User: The target is the ribosomal silencing factor RsfS from Alphaproteobacteria.

Target sequence: MTTQADRTAKTAETAPVIAKGGDATSEALESLITGLLEDDKAEDIISIDLRGKSSVTDFMIIASGRSHRHVGAIADHVIRALKESGHGRARAEGLATADWVLIDAGDVVVHLFRPEVRTFYNLERMWSVDSPEKPEG

Starting minibinder: GAAERQAIRDLLMKVARKVEEGLAEHRRASESGEPTEKIPQRVQDLFALVHYIIIDGPKALAEYRAANN

A model of the two together, with the target as the first chain:
């Protein structure tokens, strides 16, 4: 039985243009990976746009899996799909324990967590909850 | 440029591997029944280093290089 994908992914993808030059490749990669995560029923998917904020990568995607096996399966699927789509061979760390898997896809970095590990490290809070700084408004 | 970005990501993956090693050790200790803390401080520090690399990769890379000389 397929579970419904949580579509809480932020539409940080470019709404405006499909064929604008330059930046479209990282945005397309972000959308591809978000779609794969949704297809595999990853939970609580968050996409953080790091362009202009970090030198490491353009987007950071964070999601959860329901079990160690689910986390591993999602990671394997992302890596295979990226290879088949011509985005090259992503690197991954963490597959052995599947508590936290980090996938380096170049312009996108993906974090896959077991929920209890994700809550403990709270990585996305440092980027999205603090976001825009006008909260004290 | 591109070479620096790649070097920063290389450092990120190296630290991520250390986090994985620490998580694996923690799991093994838990399986042996030893009363261990939830997650060792060293693993917590390594994860904070992951965050630092993401926030300020060039500085983290420079510090890493200095420490390995």
């Amino acid at each position: 039985m397929t579970t419904q994908a949580d579509r809480t992914a932020k539409t940080a993808e470019t709404a405006p243009v499909i064929a604008k030059g330059g930046d479209a490749t990282s945005e397309a990669l972000e959308s591809l990976i978000t779609g794969l995560l949704e297809d595999d029923k990853a939970e609580d998917i968050i996409s953080i746009d790091l362009r202009g904020k970090s030198s490491v990568t353009d987007f950071m995607i964070i999601a959860s899996g329901r079990s160690h096996r689910h986390v591993g399966a999602i990671a394997d699927h992302v890596i295979r799909a990226l290879k088949e789509s011509g985005h090259g061979r992503a690197r991954a760390e963490g597959l052995a324990t599947a508590d936290w898997v980090l996938i380096d896809a170049g312009d996108v970095v993906v974090h896959l967590f077991r929920p209890e590990v994700r809550t403990f490290y709270n990585l996305e809070r440092m980027w999205s909850v603090d976001s825009p700084e006008k909260p004290e408004g | 440029g591109a070479a620096e970005r790649q070097a920063i990501r290389d450092l990120l993956m190296k630290v991520a591997r250390k986090v994985e090693e620490g998580l694996a050790e923690h799991r093994r200790a838990s399986e042996s029944g030893e009363p261990t803390e939830k997650i060792p401080q060293r693993v917590q520090d390594l994860f904070a280093l992951v965050h630092y690399i993401i926030i300020d990769g060039p500085k983290a890379l420079a510090e890493y290089r200095a420490a390995n000389n």

All structures and all gains or losses in binding are computed, with no measurement to confirm them.

The first candidate makes the binder edits L12W, E20H and H51M. How does it fare?

Reply: It is predicted to be strongly deleterious, so the start remains the working design. Binder E20 hydrogen-bonds to target A96 and T97, which histidine leaves for the backbone of target W100. W12 trades target L102 for V56 and V109, while M51 adds target W127. The loop bonds may matter, but no edit is isolated.

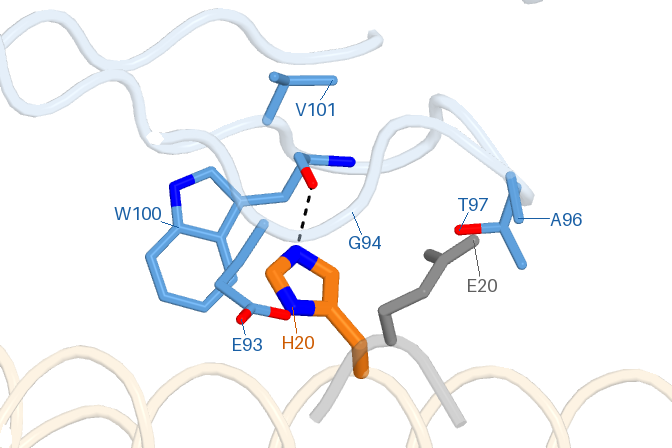
E20H, with the old side chain gray, the new one orange and target residues, including A96, T97 and W100, blue. Throughout, dashed lines are the polar contacts of just the one model drawn; the text goes by what most predictions agree on, which may be fewer bonds.

User: What about H26F, S30Q and I55L?

Reply: These are expected to help, and all enter the working design. Binder I55 touches target W127, whereas leucine also reaches M126, plausibly covering that hydrophobic patch better. Positions 26 and 30 have no lasting target contact before or after, though they could contribute indirectly.

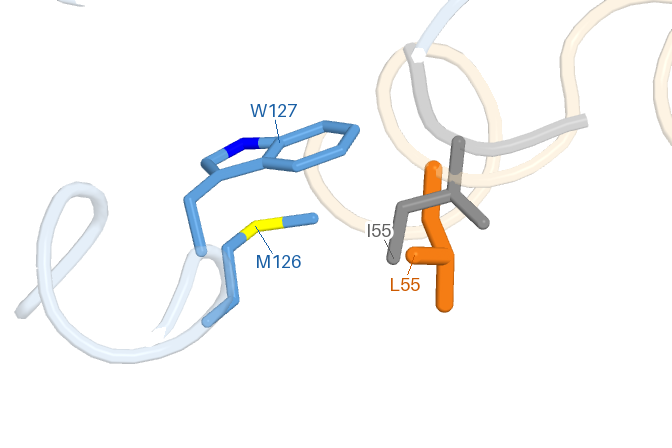
I55L beside target M126 and W127.

User: And L23K, R27L and I39L?

Reply: The set is computed to be unfavorable and is dropped. Binder R27 loses its salt bridge to target D99, and K23 forms one instead. L39 keeps the contact with target F120. Binder E20 also loosens its hold on target T97, so moving the positive charge may disturb the fit against this loop.

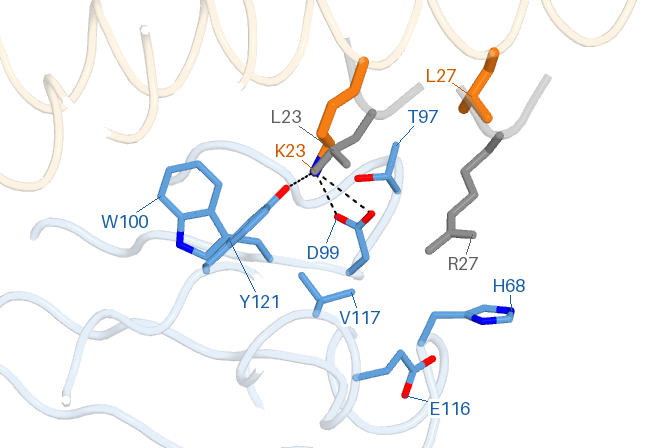
L23K and R27L near target T97, D99 and W100.

User: What does E20Q do alone?

Reply: It is expected to hurt, so glutamate stays. Glutamine is similar in size but uncharged, and it abandons the hydrogen bonds to target A96 and T97 for the backbone of W100. This isolated edit suggests that the loop prefers a carboxylate, a good acceptor for backbone amides and the threonine hydroxyl.

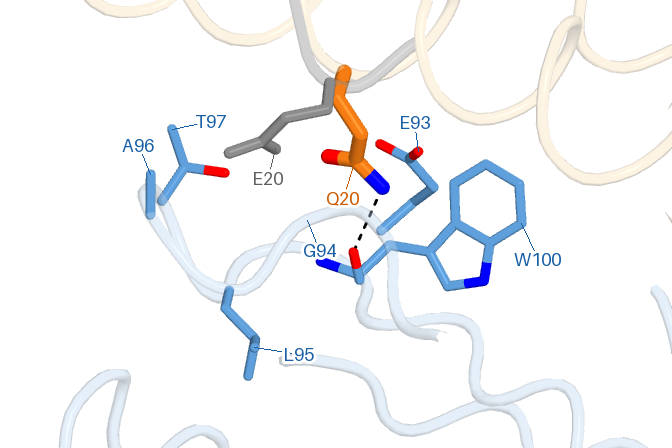
E20Q with target G94, A96, T97 and W100.

User: Suppose E20Q comes with R27P, H51L and L55I?

Reply: That candidate is predicted to be deleterious and is set aside. Q20 again misses target T97, P27 loses the bridge to target D99, and I55 lets go of target M126. L51 exchanges target Y121 for L123. Proline may also strain the first helix because it cannot donate a backbone hydrogen bond.

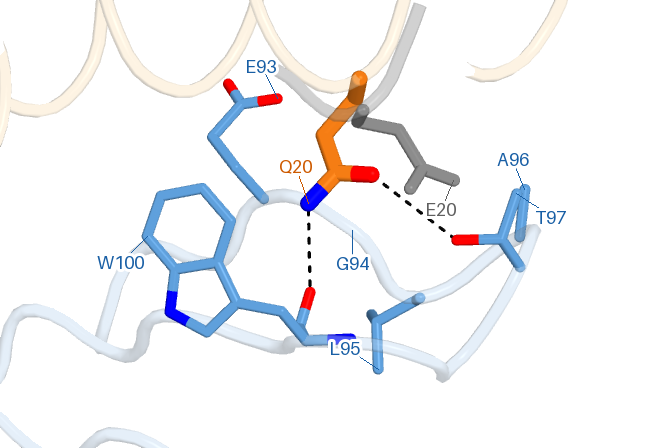
E20Q alongside target E93, T97 and W100.

User: How do L12D, F47V and H51S compare?

Reply: They are computed to be highly unfavorable and are not kept. In the working design, L12 meets target L102, F47 lies against target W100, F120 and Y121, and H51 touches target Y121 and M126. The candidate cannot be placed reliably, so its contacts are unknown. A charge and smaller side chains probably suit this hydrophobic surface poorly.

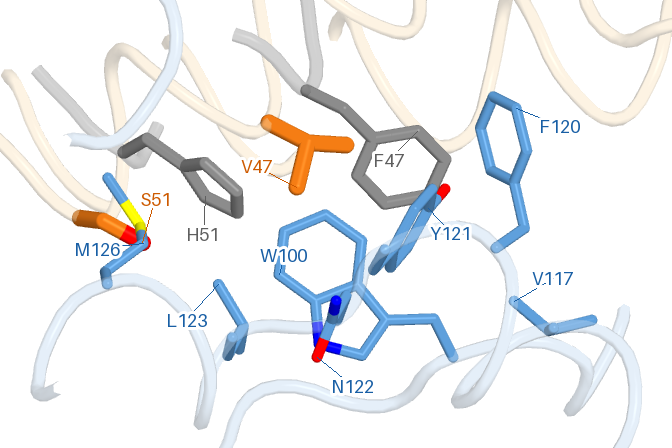
F47V and H51S near target W100, F120, Y121 and M126.

User: What follows from R27H, F47M, V50F and I54S?

Reply: Together they are expected to hurt, leaving the working design unchanged. Binder I54 rests against target M60, L123 and W127, whereas serine only grazes the surface. M47 loses target W100, and H27 replaces the salt bridge to target D99 with a hydrogen bond. F50 gains target L102 and H111, apparently without making up the difference.

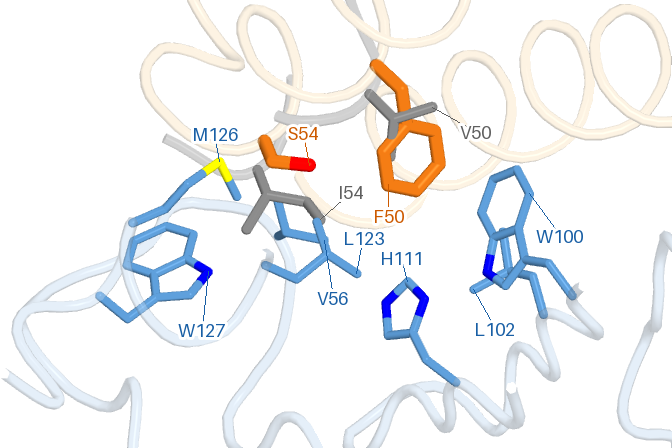
I54S and V50F among target W100, L102, H111 and W127.

User: What about R9G, L12F, R27S and I39M?

Reply: The predicted effect is severely deleterious, and none carries forward. The edits remove the arginines that pair with target D104 and D99 and alter the side chains facing target L102 and F120. No dependable bound arrangement emerges, so lost charge pairing and a helix loosened by glycine are only possible causes.

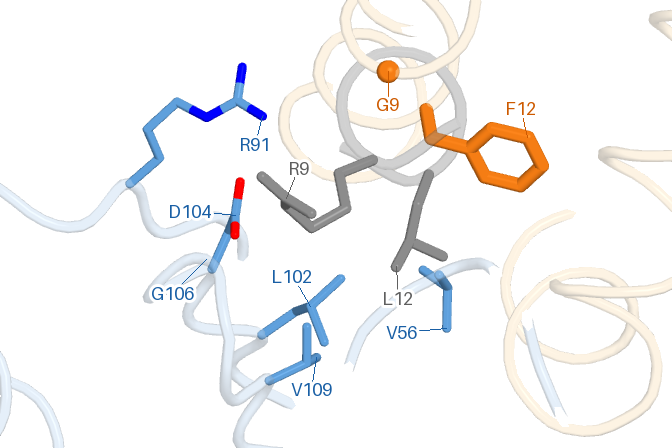
R9G and L12F, laid onto the earlier design's pose, near target V56, L102 and D104.

User: How does a candidate with E20D, P40R, Q44I and H51L do?

Reply: It is predicted to be beneficial and becomes the working design. D20 retains a carboxylate bonded to target T97. Where proline had no stable contact, R40 lies along target F120 and Y121 and hydrogen-bonds to the F120 backbone. I44 moves from target F120 to Y121, and L51 gives up Y121 to sit among target M60, M126 and W127. Better hydrophobic coverage may explain the gain, but the whole binder shifts and no single edit can take credit.

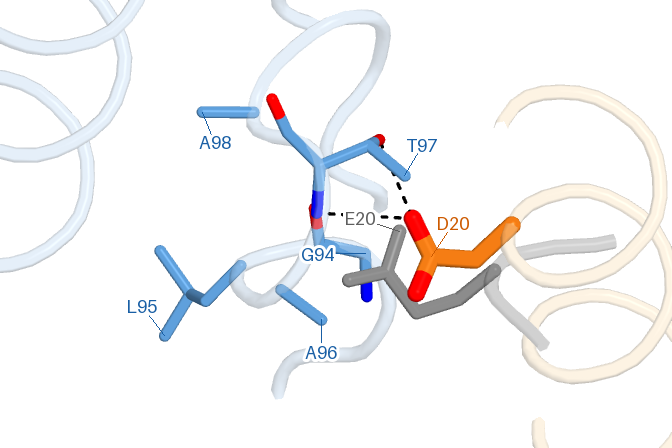
E20D beside target G94, A96 and T97.

User: And A16W, V19I, R40L and L51H?

Reply: These are expected to hurt badly and are discarded. Binder A16 fits against target E93, W100 and L102, where tryptophan may lack room, and V19 also meets W100. The other edits replace the arginine bonded to target F120 and the leucine beside target M60. With no trustworthy placement for the candidate, crowding remains an inference.

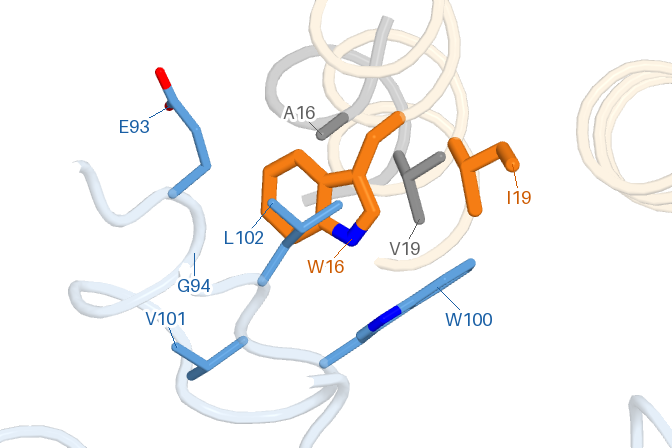
A16W and V19I facing target E93, W100 and L102.

User: What is the outcome for R5H, V19L and F47W?

Reply: It is computed to be very unfavorable, so the working design stands. H5 moves a hydrogen bond from the backbone of target V56 to S55, and L19 still touches target W100. W47 gains target H111 and M126 but loses Y121, while binder D20 loses some contact with target T97. The larger ring may nudge the binder out of register.

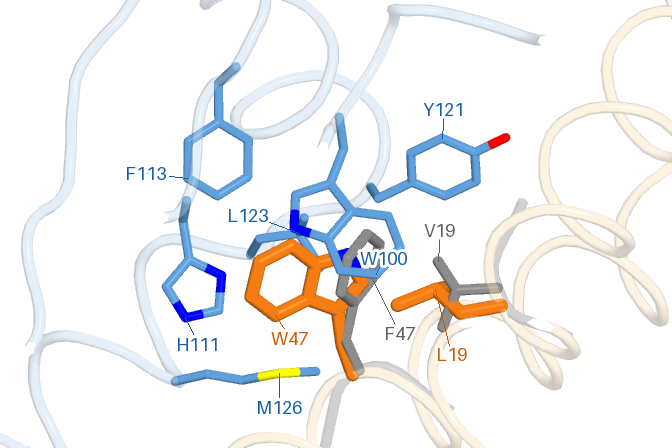
F47W and V19L with target W100, H111, F113 and Y121.

User: What about L55I by itself?

Reply: It is predicted to be neutral, and leucine stays. Since the binder's shift, position 55 faces target L50, which either isomer reaches. Branching seems unimportant here, though that does not settle its role in the earlier arrangement.

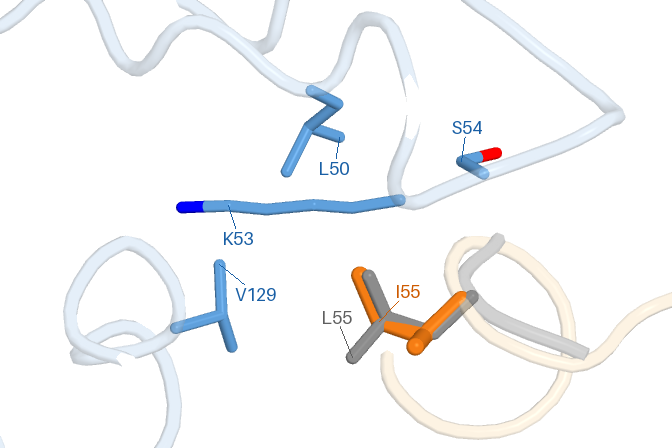
L55I near target L50, K53 and S54.

User: How about Q6I, R9W and D20H?

Reply: This combination is expected to hurt and is not adopted. W9 touches target D104 but lacks arginine's salt bridge to it and the hydrogen bonds nearby. H20 loses target T97, echoing the earlier edits that remove this acid. Position 6 hardly engages the target either way, so the polar losses are the likelier cause.

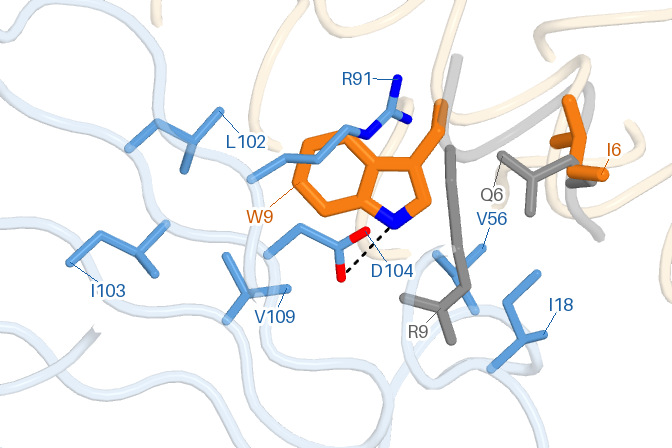
R9W and Q6I around target V56, R91 and D104.

User: What happens with G1S, R9N, F47M and L51N?

Reply: Computed binding is about the same, and the working design is retained. N9 holds target D104 through a hydrogen bond instead of a salt bridge. M47 keeps only target Y121, N51 meets target L123 and W127 while losing M60 and M126, and position 1 stays out of the interface. New contacts from binder M13 and L23 may offset the losses.

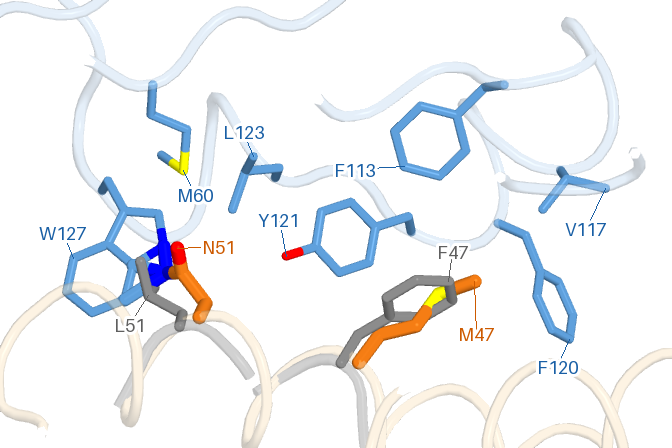
F47M and L51N among target M60, Y121, L123 and W127.

User: And R17L, F47V and L51V?

Reply: They are predicted to be deleterious and are left out. L17 still touches target E93 but cannot form the salt bridge. V47 falls short of target F113 and L123, and V51 of target M60 and W127. Valine is probably too short for these sites, and it also favors helices less.

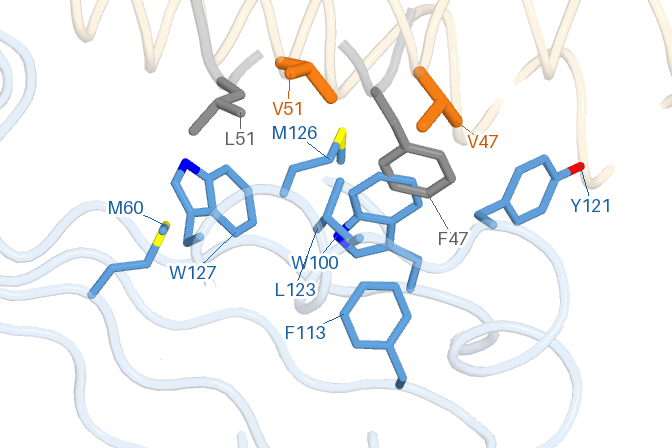
F47V and L51V with target M60, F113, L123 and W127.

User: What does R9S do on its own?

Reply: The edit is computed to be favorable and joins the working design. R9 pairs with target D104 but brings a positive charge near target R91. Serine hydrogen-bonds to both, while binder R5 takes over the D104 salt bridge and the bond to the backbone of target G106. A compact polar residue may ease repulsion while its neighbor preserves the charge pairing.

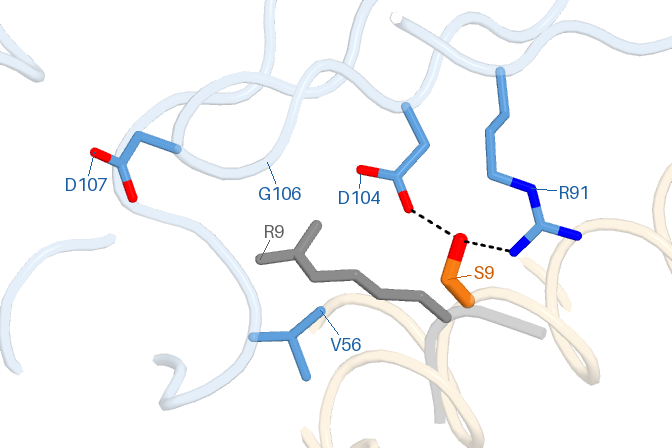
R9S beside target R91, D104 and G106.

User: How do S9H, F26H, R40V and I44E fare?

Reply: They are expected to make little difference and are not carried forward. H9 keeps hydrogen bonds with target D104 and R91. V40 loses the bond to the backbone of target F120, but H26 gains one to target Y121, which E44 still touches. These exchanges may roughly cancel.

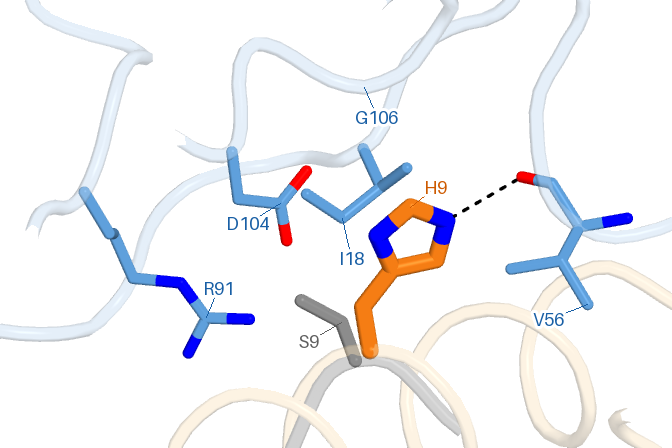
S9H, with the old binder laid onto the new pose, near target V56, R91 and D104.

User: What about Q6E, V43I, F47M and A48G?

Reply: The prediction is neutral, so the working design stays. M47 keeps target W100 and Y121 but loses F113 and L123, I43 moves from target Y121 to F120, and G48 loses target M126. Position 6 still only brushes target R91. The contacts do not clearly explain why these losses are tolerated.

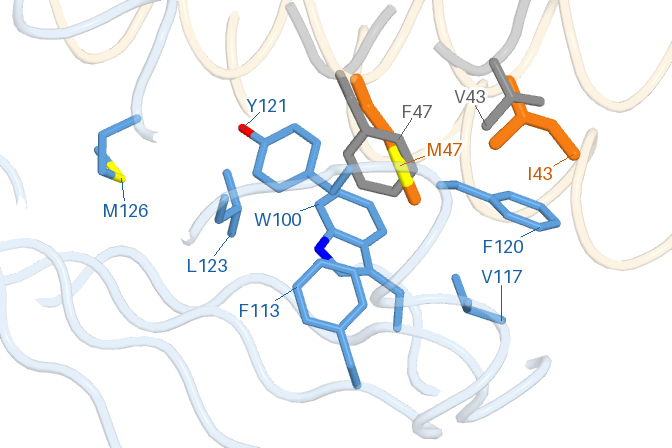
F47M and V43I near target W100, F113, F120 and Y121.

User: Which design is best overall, and what does this target want from a binder?

Reply: The best carries R9S, E20D, H26F, S30Q, P40R, Q44I, H51L and I55L, and is predicted to bind far better than the start.

Final sequence: GAAERQAISDLLMKVARKVDEGLAEFRRAQESGEPTEKIRQRVIDLFALVLYIILDGPKALAEYRAANN

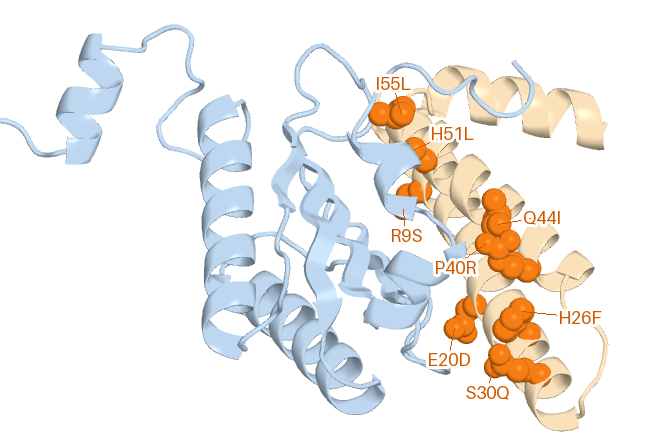
The whole final complex, with the target pale blue, the binder pale orange and side chains that differ from the start as orange spheres.

On the binder's first helix, the predictions favor an acid at position 20 to bond with target T97, and a polar residue at 9, such as serine, to bond with target D104. Single edits support both. The modelled interface also pairs binder R5, D10, R17 and R27 with target D104, R91, E93 and D99, respectively. Between these charges, binder L12, M13, A16 and V19 cover the strand surface around target W100 and L102.

On the second helix, the predictions favor mostly hydrophobic side chains: phenylalanine or methionine at 47 against target Y121, leucine at 51 and isoleucine at 54 near target M60, and leucine or isoleucine at 55. Binder R40 and I44, together with F26, cover target F120 and Y121, an edge that appears to accept varied chemistry.

The predictions argue most directly against removing the acid at 20. They also disfavor replacing L12 or R27, tryptophan at 9, 16 or 47, glycine at 9, valine at 47 and serine at 54, although these warnings come from combined edits and are less certain individually.